Designing a minibinder against RAB-like 2B

Oily side chains gain from being buried, while charged ones resist burial unless they find a partner. The site considered here, on the therian protein RAB, member of RAS oncogene family like 2B, mixes both kinds along its helices, and a 63-residue minibinder has to accommodate them together. Nothing here was tested at the bench: all structures and binding effects are a model's predictions.

Target sequence: MAEDRARPGELDQTKYDADDSVKIICLGDSAVGKSKLMERFLMDGFRPQQLSTYALTLYKHMATVDGKTVLVDFWDTAGQERFQSMHASYYHKAHACIMVFDVQRKVTYKNLHTWYTELREFRPEIPCIVVANKIDADIKVTQKSFNFARKFSLPLYFVSAADGTNVVKLFNDAIRLAVSYKQNSQDFMDEVLQELENFDLEQKAAGDPAPDREQRGAVEGPAPS

Starting binder: GLKERVREAMARIRSLKDVPRIGREMLAVLRNAEGVSRREIREGLEELERLTRKGYRKFRRQQ

The binder meets the target with its second and third helices. Each mutant is made from the running best, initially this starting design, and compared with it. All changes are to the binder.

Q: How does L45F, in the third helix, affect binding?

A: It is predicted to weaken binding. Leu45 rests against the target's Glu195, Leu196 and Phe199, whereas the mutant cannot be placed reliably on the target. The larger ring may be hard to fit among its present neighbours, but there are no new contacts to check this against.

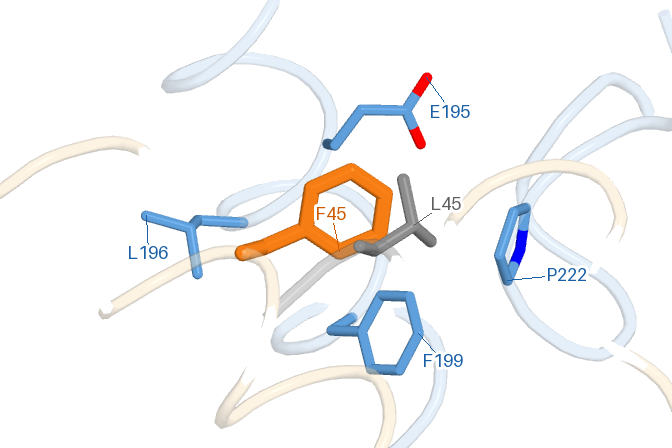
L45F near the target's Glu195, Leu196 and Phe199, with the old side chain gray, the new one orange and target residues blue. Dashes in these pictures mark polar contacts in a single prediction; the discussion ignores those that don't recur across predictions.

Q: What happens with L27A in the second helix and L45G in the third?

A: The pair is predicted to weaken binding greatly. Leu27 lies against the target's Phe188 and Glu195, and Leu45 covers the adjoining patch. With both cut back, no dependable binding arrangement emerges. Lost hydrophobic surface and glycine's tendency to loosen helices are plausible causes, though neither change is isolated.

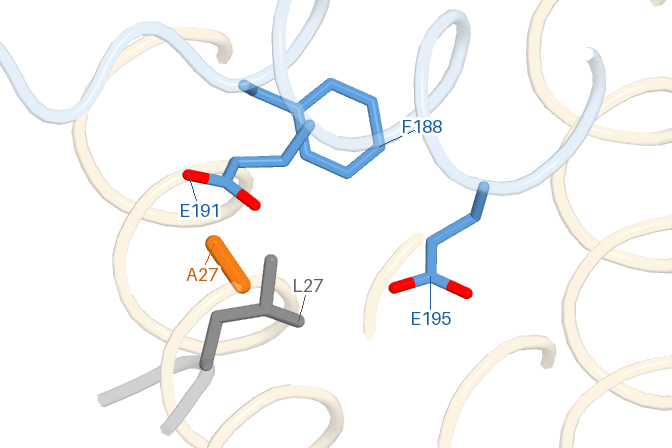
L27A beside the target's Phe188, Glu191 and Glu195.

Q: What do I41V and R60Y, both in the third helix, do together?

A: They are predicted to strengthen binding, and this mutant becomes the running best. Val41 keeps the contact that Ile41 makes with the target's Phe199. Arg60 only grazes the target's Glu121, but Tyr60 lies against Tyr116 and Arg120 and hydrogen-bonds to the backbone of Pro124. The binder's Arg53 and Arg57 also reach Glu121, and its Gln63 forms a backbone hydrogen bond with Lys151. Tyrosine, offering both a flat ring and a hydroxyl, seems the likelier contributor, but it is not tested alone.

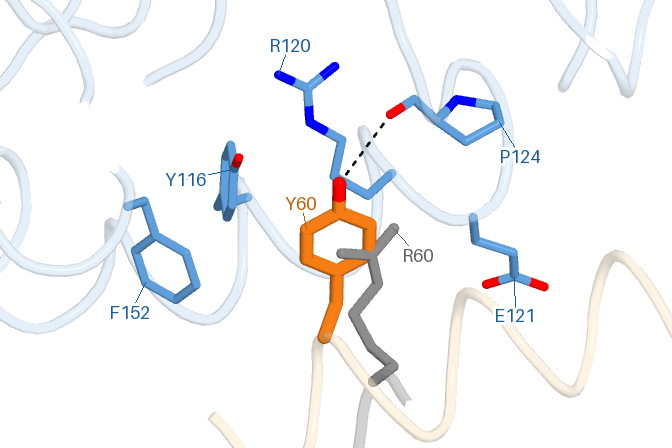
R60Y among the target's Tyr116, Arg120, Glu121 and Pro124.

Q: How does a mutant with R38T and R53L, both in the third helix, fare?

A: Weaker binding is predicted. Arg38 lies against the target's Phe199, and Arg53 against Glu121 and Met189, while the shorter replacements only brush those residues. The binder's Arg57 also loses its salt bridge to Glu121. Reduced reach and the loss of positive charge near an acidic residue may both matter.

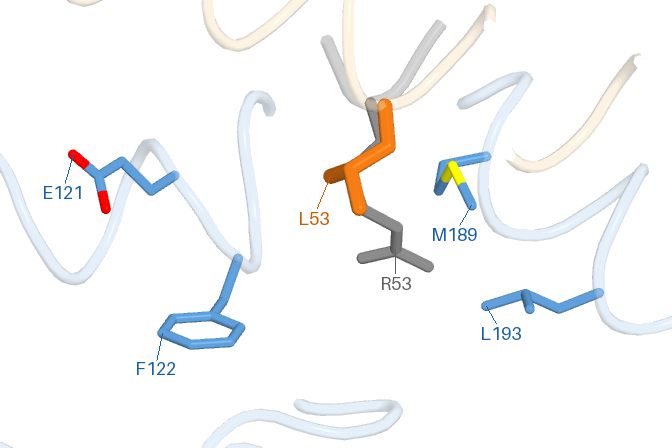
R53L near the target's Glu121, Phe122 and Met189.

Q: Does Q63N, at the binder's C-terminus, make a difference?

A: Predicted binding is essentially unchanged, so the running best stands. Gln63 makes backbone hydrogen bonds with the target's His113 and Lys151 and touches Phe152. Asn63 keeps only the His113 bond, while the binder's Tyr60 gains a backbone hydrogen bond with Thr117. Contacts at this tip appear to be interchangeable.

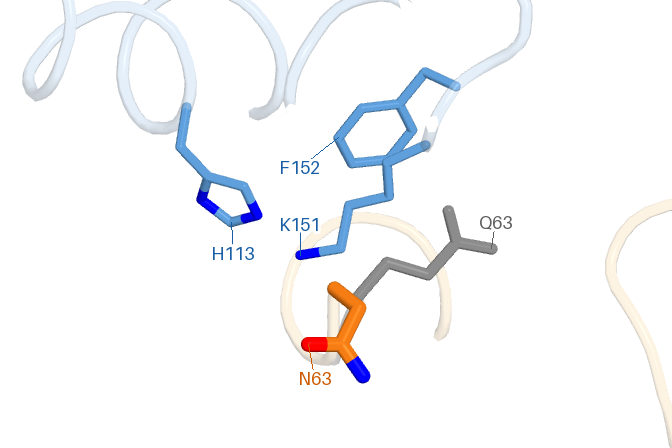
Q63N with the target's His113, Lys151 and Phe152.

Q: What is the effect of P20I, early in the second helix?

A: This change is predicted to weaken binding. Pro20 sits against the target's Phe188, and with isoleucine the model finds no convincing placement for the binder. Both residues are nonpolar, so proline's compact shape or its restraint on the backbone may be what counts.

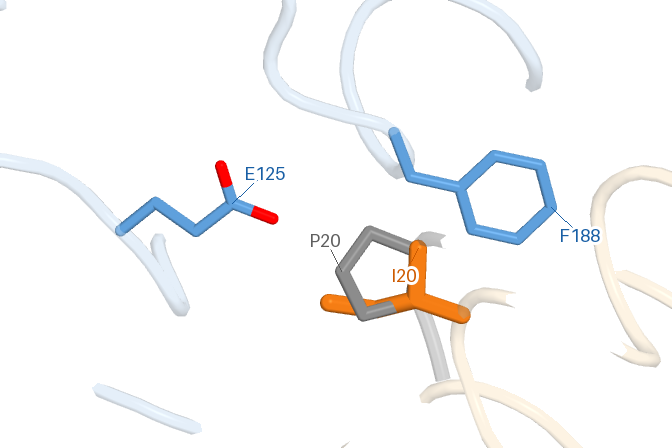
P20I near the target's Glu125 and Phe188.

Q: What follows from the adjacent third-helix changes L45A and E46Y?

A: Binding is predicted to stay about level, and neither is kept. Ala45 retains contact with the target's Leu196 but gives up Glu195 and Phe199. Tyr46 settles against Leu196, which Glu46 scarcely reaches. Farther along, the binder's Arg53 gains a salt bridge to Glu121, and its Tyr60 trades the Pro124 hydrogen bond for one with His113. The new ring may compensate for the smaller residue beside it.

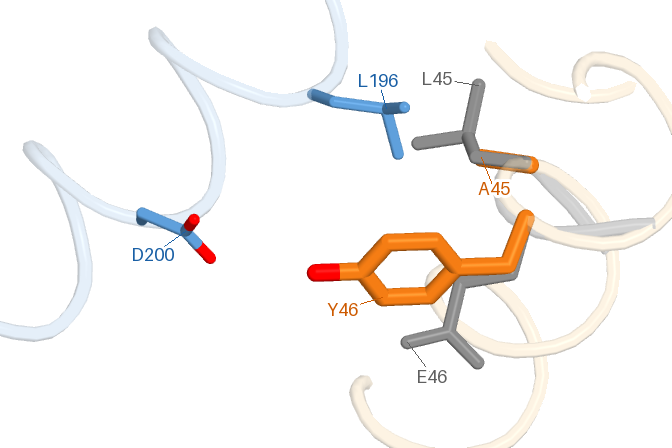
L45A and E46Y near the target's Leu196 and Asp200, with the old binder laid onto the new pose.

Q: How does R61T, near the end of the third helix, compare with the running best?

A: The two are predicted to bind about equally, so Arg61 stays. It only skims the target's His113 and Thr117, whereas Thr61 rests on Thr117. The binder's Arg38 also gains a hydrogen bond to the backbone of Phe199. These added contacts bring no evident benefit, suggesting that position 61 is peripheral.

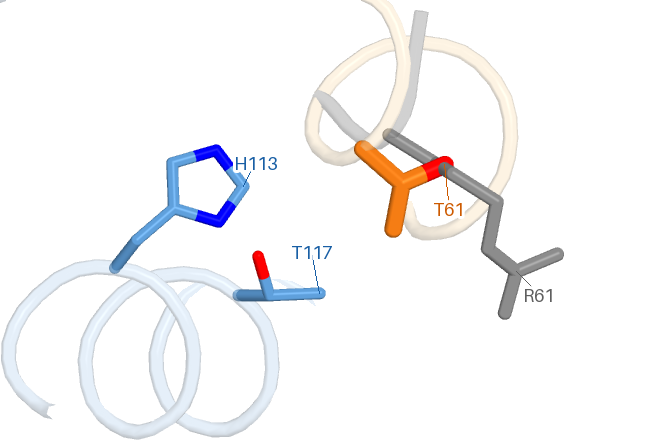
R61T beside the target's His113 and Thr117.

Q: What comes of pairing R38I with R57H in the third helix?

A: The model predicts that this pair weakens binding. Ile38 keeps arginine's contact with the target's Phe199 and adds Gln203. His57 still touches Glu121, but a hydrogen bond replaces the salt bridge made by Arg57. Histidine is mostly uncharged at neutral pH, so losing that charge pair is a reasonable explanation, although an effect at position 38 cannot be excluded.

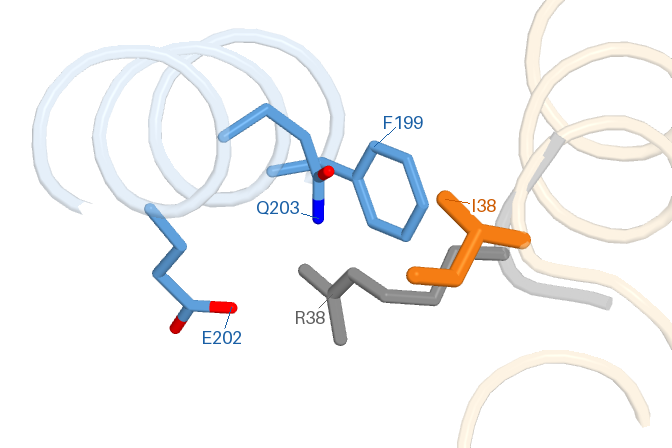
R38I with the target's Phe199, Glu202 and Gln203.

Q: What does R42Q, in the third helix, do on its own?

A: It leaves predicted binding much the same and is not carried forward. Arg42 lies across the target's Leu196 and Phe199 and forms a salt bridge with Asp200. Gln42 keeps only Phe199, while the binder's Arg38 picks up Gln203. This particular salt bridge therefore seems dispensable.

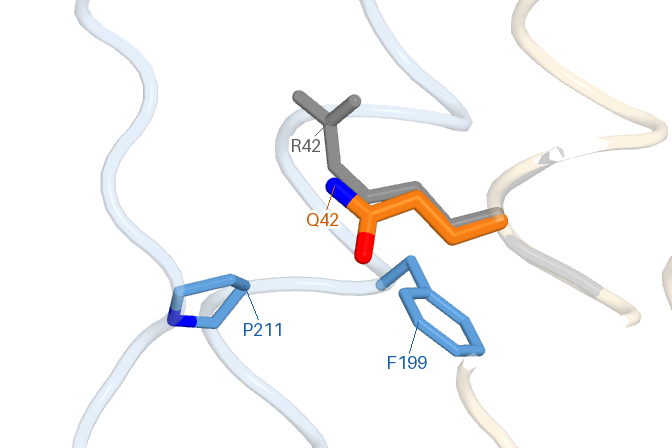
R42Q near the target's Phe199 and Pro211, with the old binder laid onto the new pose.

Q: What happens when R42Y is combined with L45F, one helical turn away?

A: The combination is predicted to strengthen binding and becomes the running best. Tyr42 gives up the salt bridge to the target's Asp200 but still covers Leu196 and Phe199, and Phe45 meets Glu195, Leu196 and Phe199 just as leucine does. The binder's Arg31 gains a salt bridge to Glu191 and its Tyr60 a backbone hydrogen bond with His113. Meanwhile, its Leu27 and Arg31 stop leaning on Glu195, and its Glu49 leaves Val192.

Two aromatic rings may cover this hydrophobic patch more fully. Yet L45F alone is predicted to weaken the starting design, so its effect appears to depend on context, whether Tyr42 or the changes already carried forward.

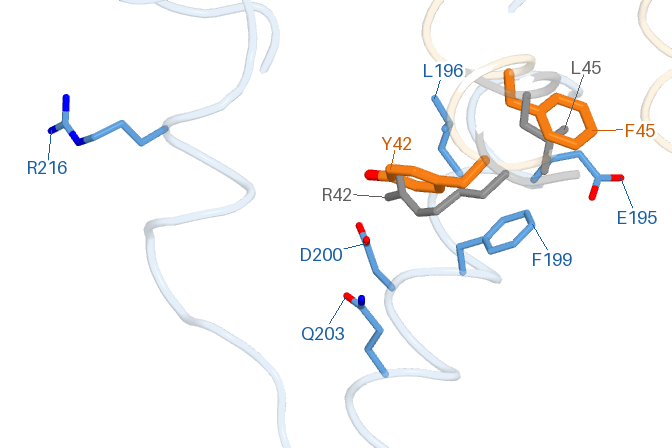
R42Y and L45F with the target's Glu195, Leu196, Phe199 and Asp200.

Q: How do R24Y in the second helix and T52Y in the third affect binding?

A: A large weakening is predicted. Arg24 hydrogen-bonds to the backbone of the target's Gln186, lies along Phe188 and forms a salt bridge with Glu191. Thr52 fits against Phe188 and Met189. The mutant yields no trustworthy complex. Tyrosine cannot replace arginine's charge, and the rings may crowd Phe188, but their separate effects are unknown.

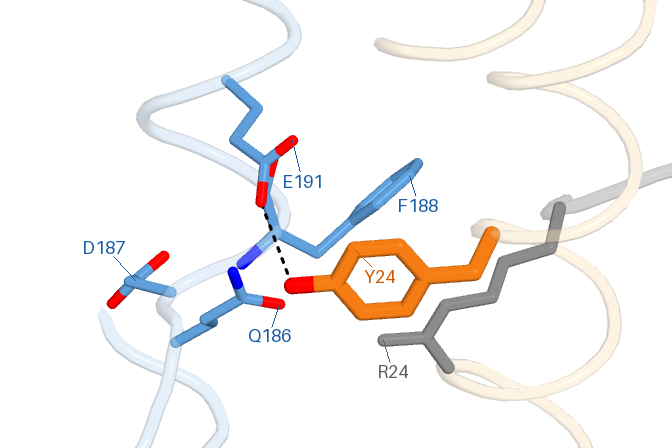
R24Y near the target's Gln186, Phe188 and Glu191.

Q: What about R38L with R57Y, toward opposite ends of the third helix?

A: Together they are predicted to weaken binding sharply. Leu38 still touches the target's Phe199 but cannot make Arg38's salt bridge to Glu202. Tyr57 leaves Glu121, Arg57's salt-bridge partner, for Thr117 and Pro222. The new contacts apparently do not make up for the lost charge pairs. Position 38 is never changed alone, so its share remains uncertain.

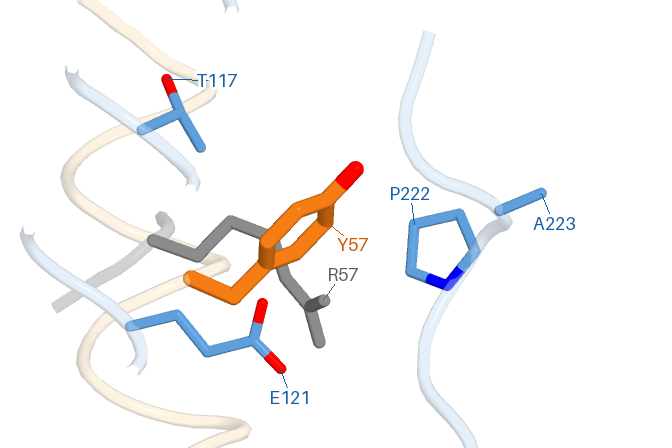
R57Y with the target's Thr117, Glu121 and Pro222.

Q: What is the result of L48A and R53K, both in the third helix?

A: Binding is predicted to become much weaker. Leu48 lies against the target's Phe188 and Val192, and Arg53 against Glu121 and Phe122, but the mutant has no reliable bound position. Lysine preserves the charge, so a gap left by alanine is a tempting explanation. Arginine's broad, flat tip could also matter.

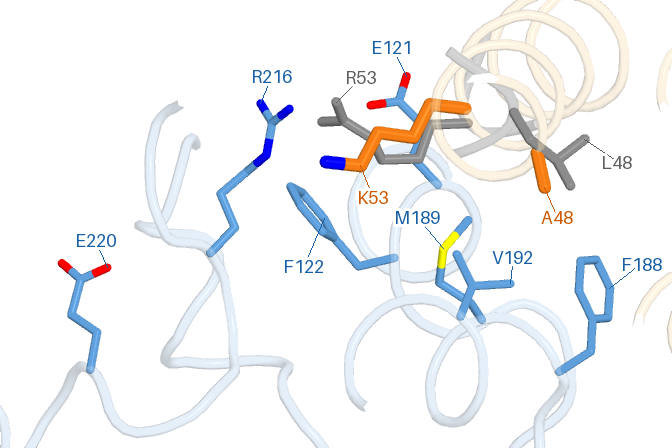
R53K and L48A near the target's Glu121, Phe122, Phe188 and Val192.

Q: How does E49H, midway along the third helix, fare?

A: It is predicted to strengthen binding greatly, giving a new running best. Glu49 holds a negative charge against the target's nonpolar Leu193 and Leu196. His49 contacts both and also Val192. Elsewhere, the binder's Arg31 returns to lie against Glu195, its Tyr42 reaches Pro211, and its Arg53 forms a salt bridge with Glu121. This change is isolated, so it earns the credit, probably because a largely neutral ring is easier to bury here than a carboxylate.

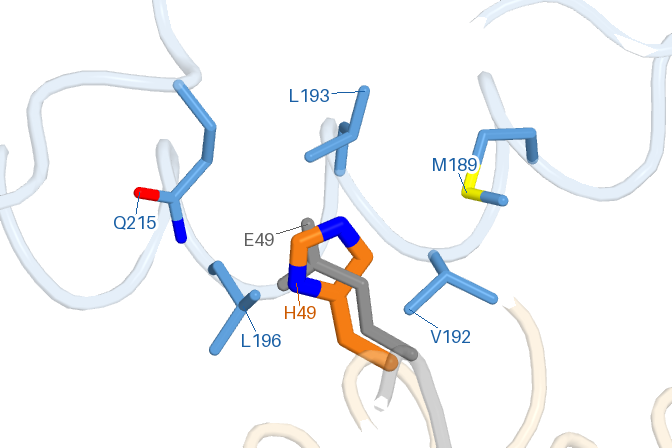
E49H beside the target's Val192, Leu193 and Leu196.

Q: What do the neighbouring second-helix changes G23A and R24G do?

A: They are predicted to weaken binding. Ala23 makes fuller contact with the target's Phe188 than glycine does, but Gly24 hardly reaches that ring and loses arginine's bonds to Gln186 and Glu191. The binder's Pro20, Arg31 and Leu48 also lose packing against Phe188, Glu195 and Val192, respectively. Both mutants lacking Arg24 fare worse, which suggests an anchoring role, though each carries a second change.

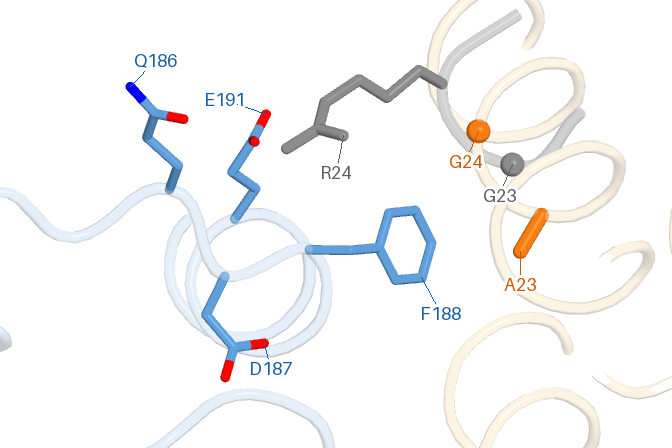
R24G and G23A near the target's Gln186, Phe188 and Glu191.

The best design overall carries I41V, R42Y, L45F, E49H and R60Y. It is predicted to bind far more strongly than the starting design, with a confidently modelled interface.

Final binder: GLKERVREAMARIRSLKDVPRIGREMLAVLRNAEGVSRREVYEGFEELHRLTRKGYRKFYRQQ

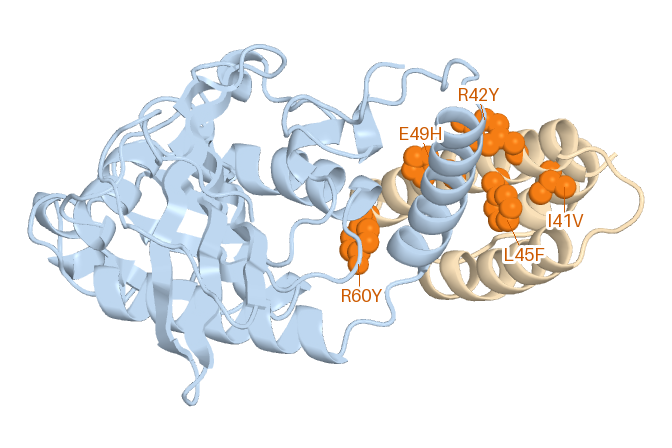
The whole final complex, with the target pale blue, the binder pale orange and side chains that differ from the start as orange spheres.

The predictions favor a binder that covers the target's hydrophobic stripe from Phe188 to Phe199. Around Phe188, that means keeping the binder's Pro20, Leu27, Leu48 and Thr52. Farther along, it means Tyr42 and Phe45 together and, most clearly, histidine in place of glutamate at 49. Tyrosine at 60 appears to suit the separate patch around the target's Tyr116 and Arg120.

Along the acidic edges, the predictions favor arginine: binder positions 24 and 31 by Glu191 and Glu195, 53 and 57 by Glu121, and perhaps 38 by Glu202. Much of this evidence comes from paired changes. Positions 61 and 63 tolerate the small polar replacements tried. The things to avoid appear to be an acid at 49, removing the arginines that meet Glu121 and Glu191, and shrinking or enlarging the side chains fitted around Phe188.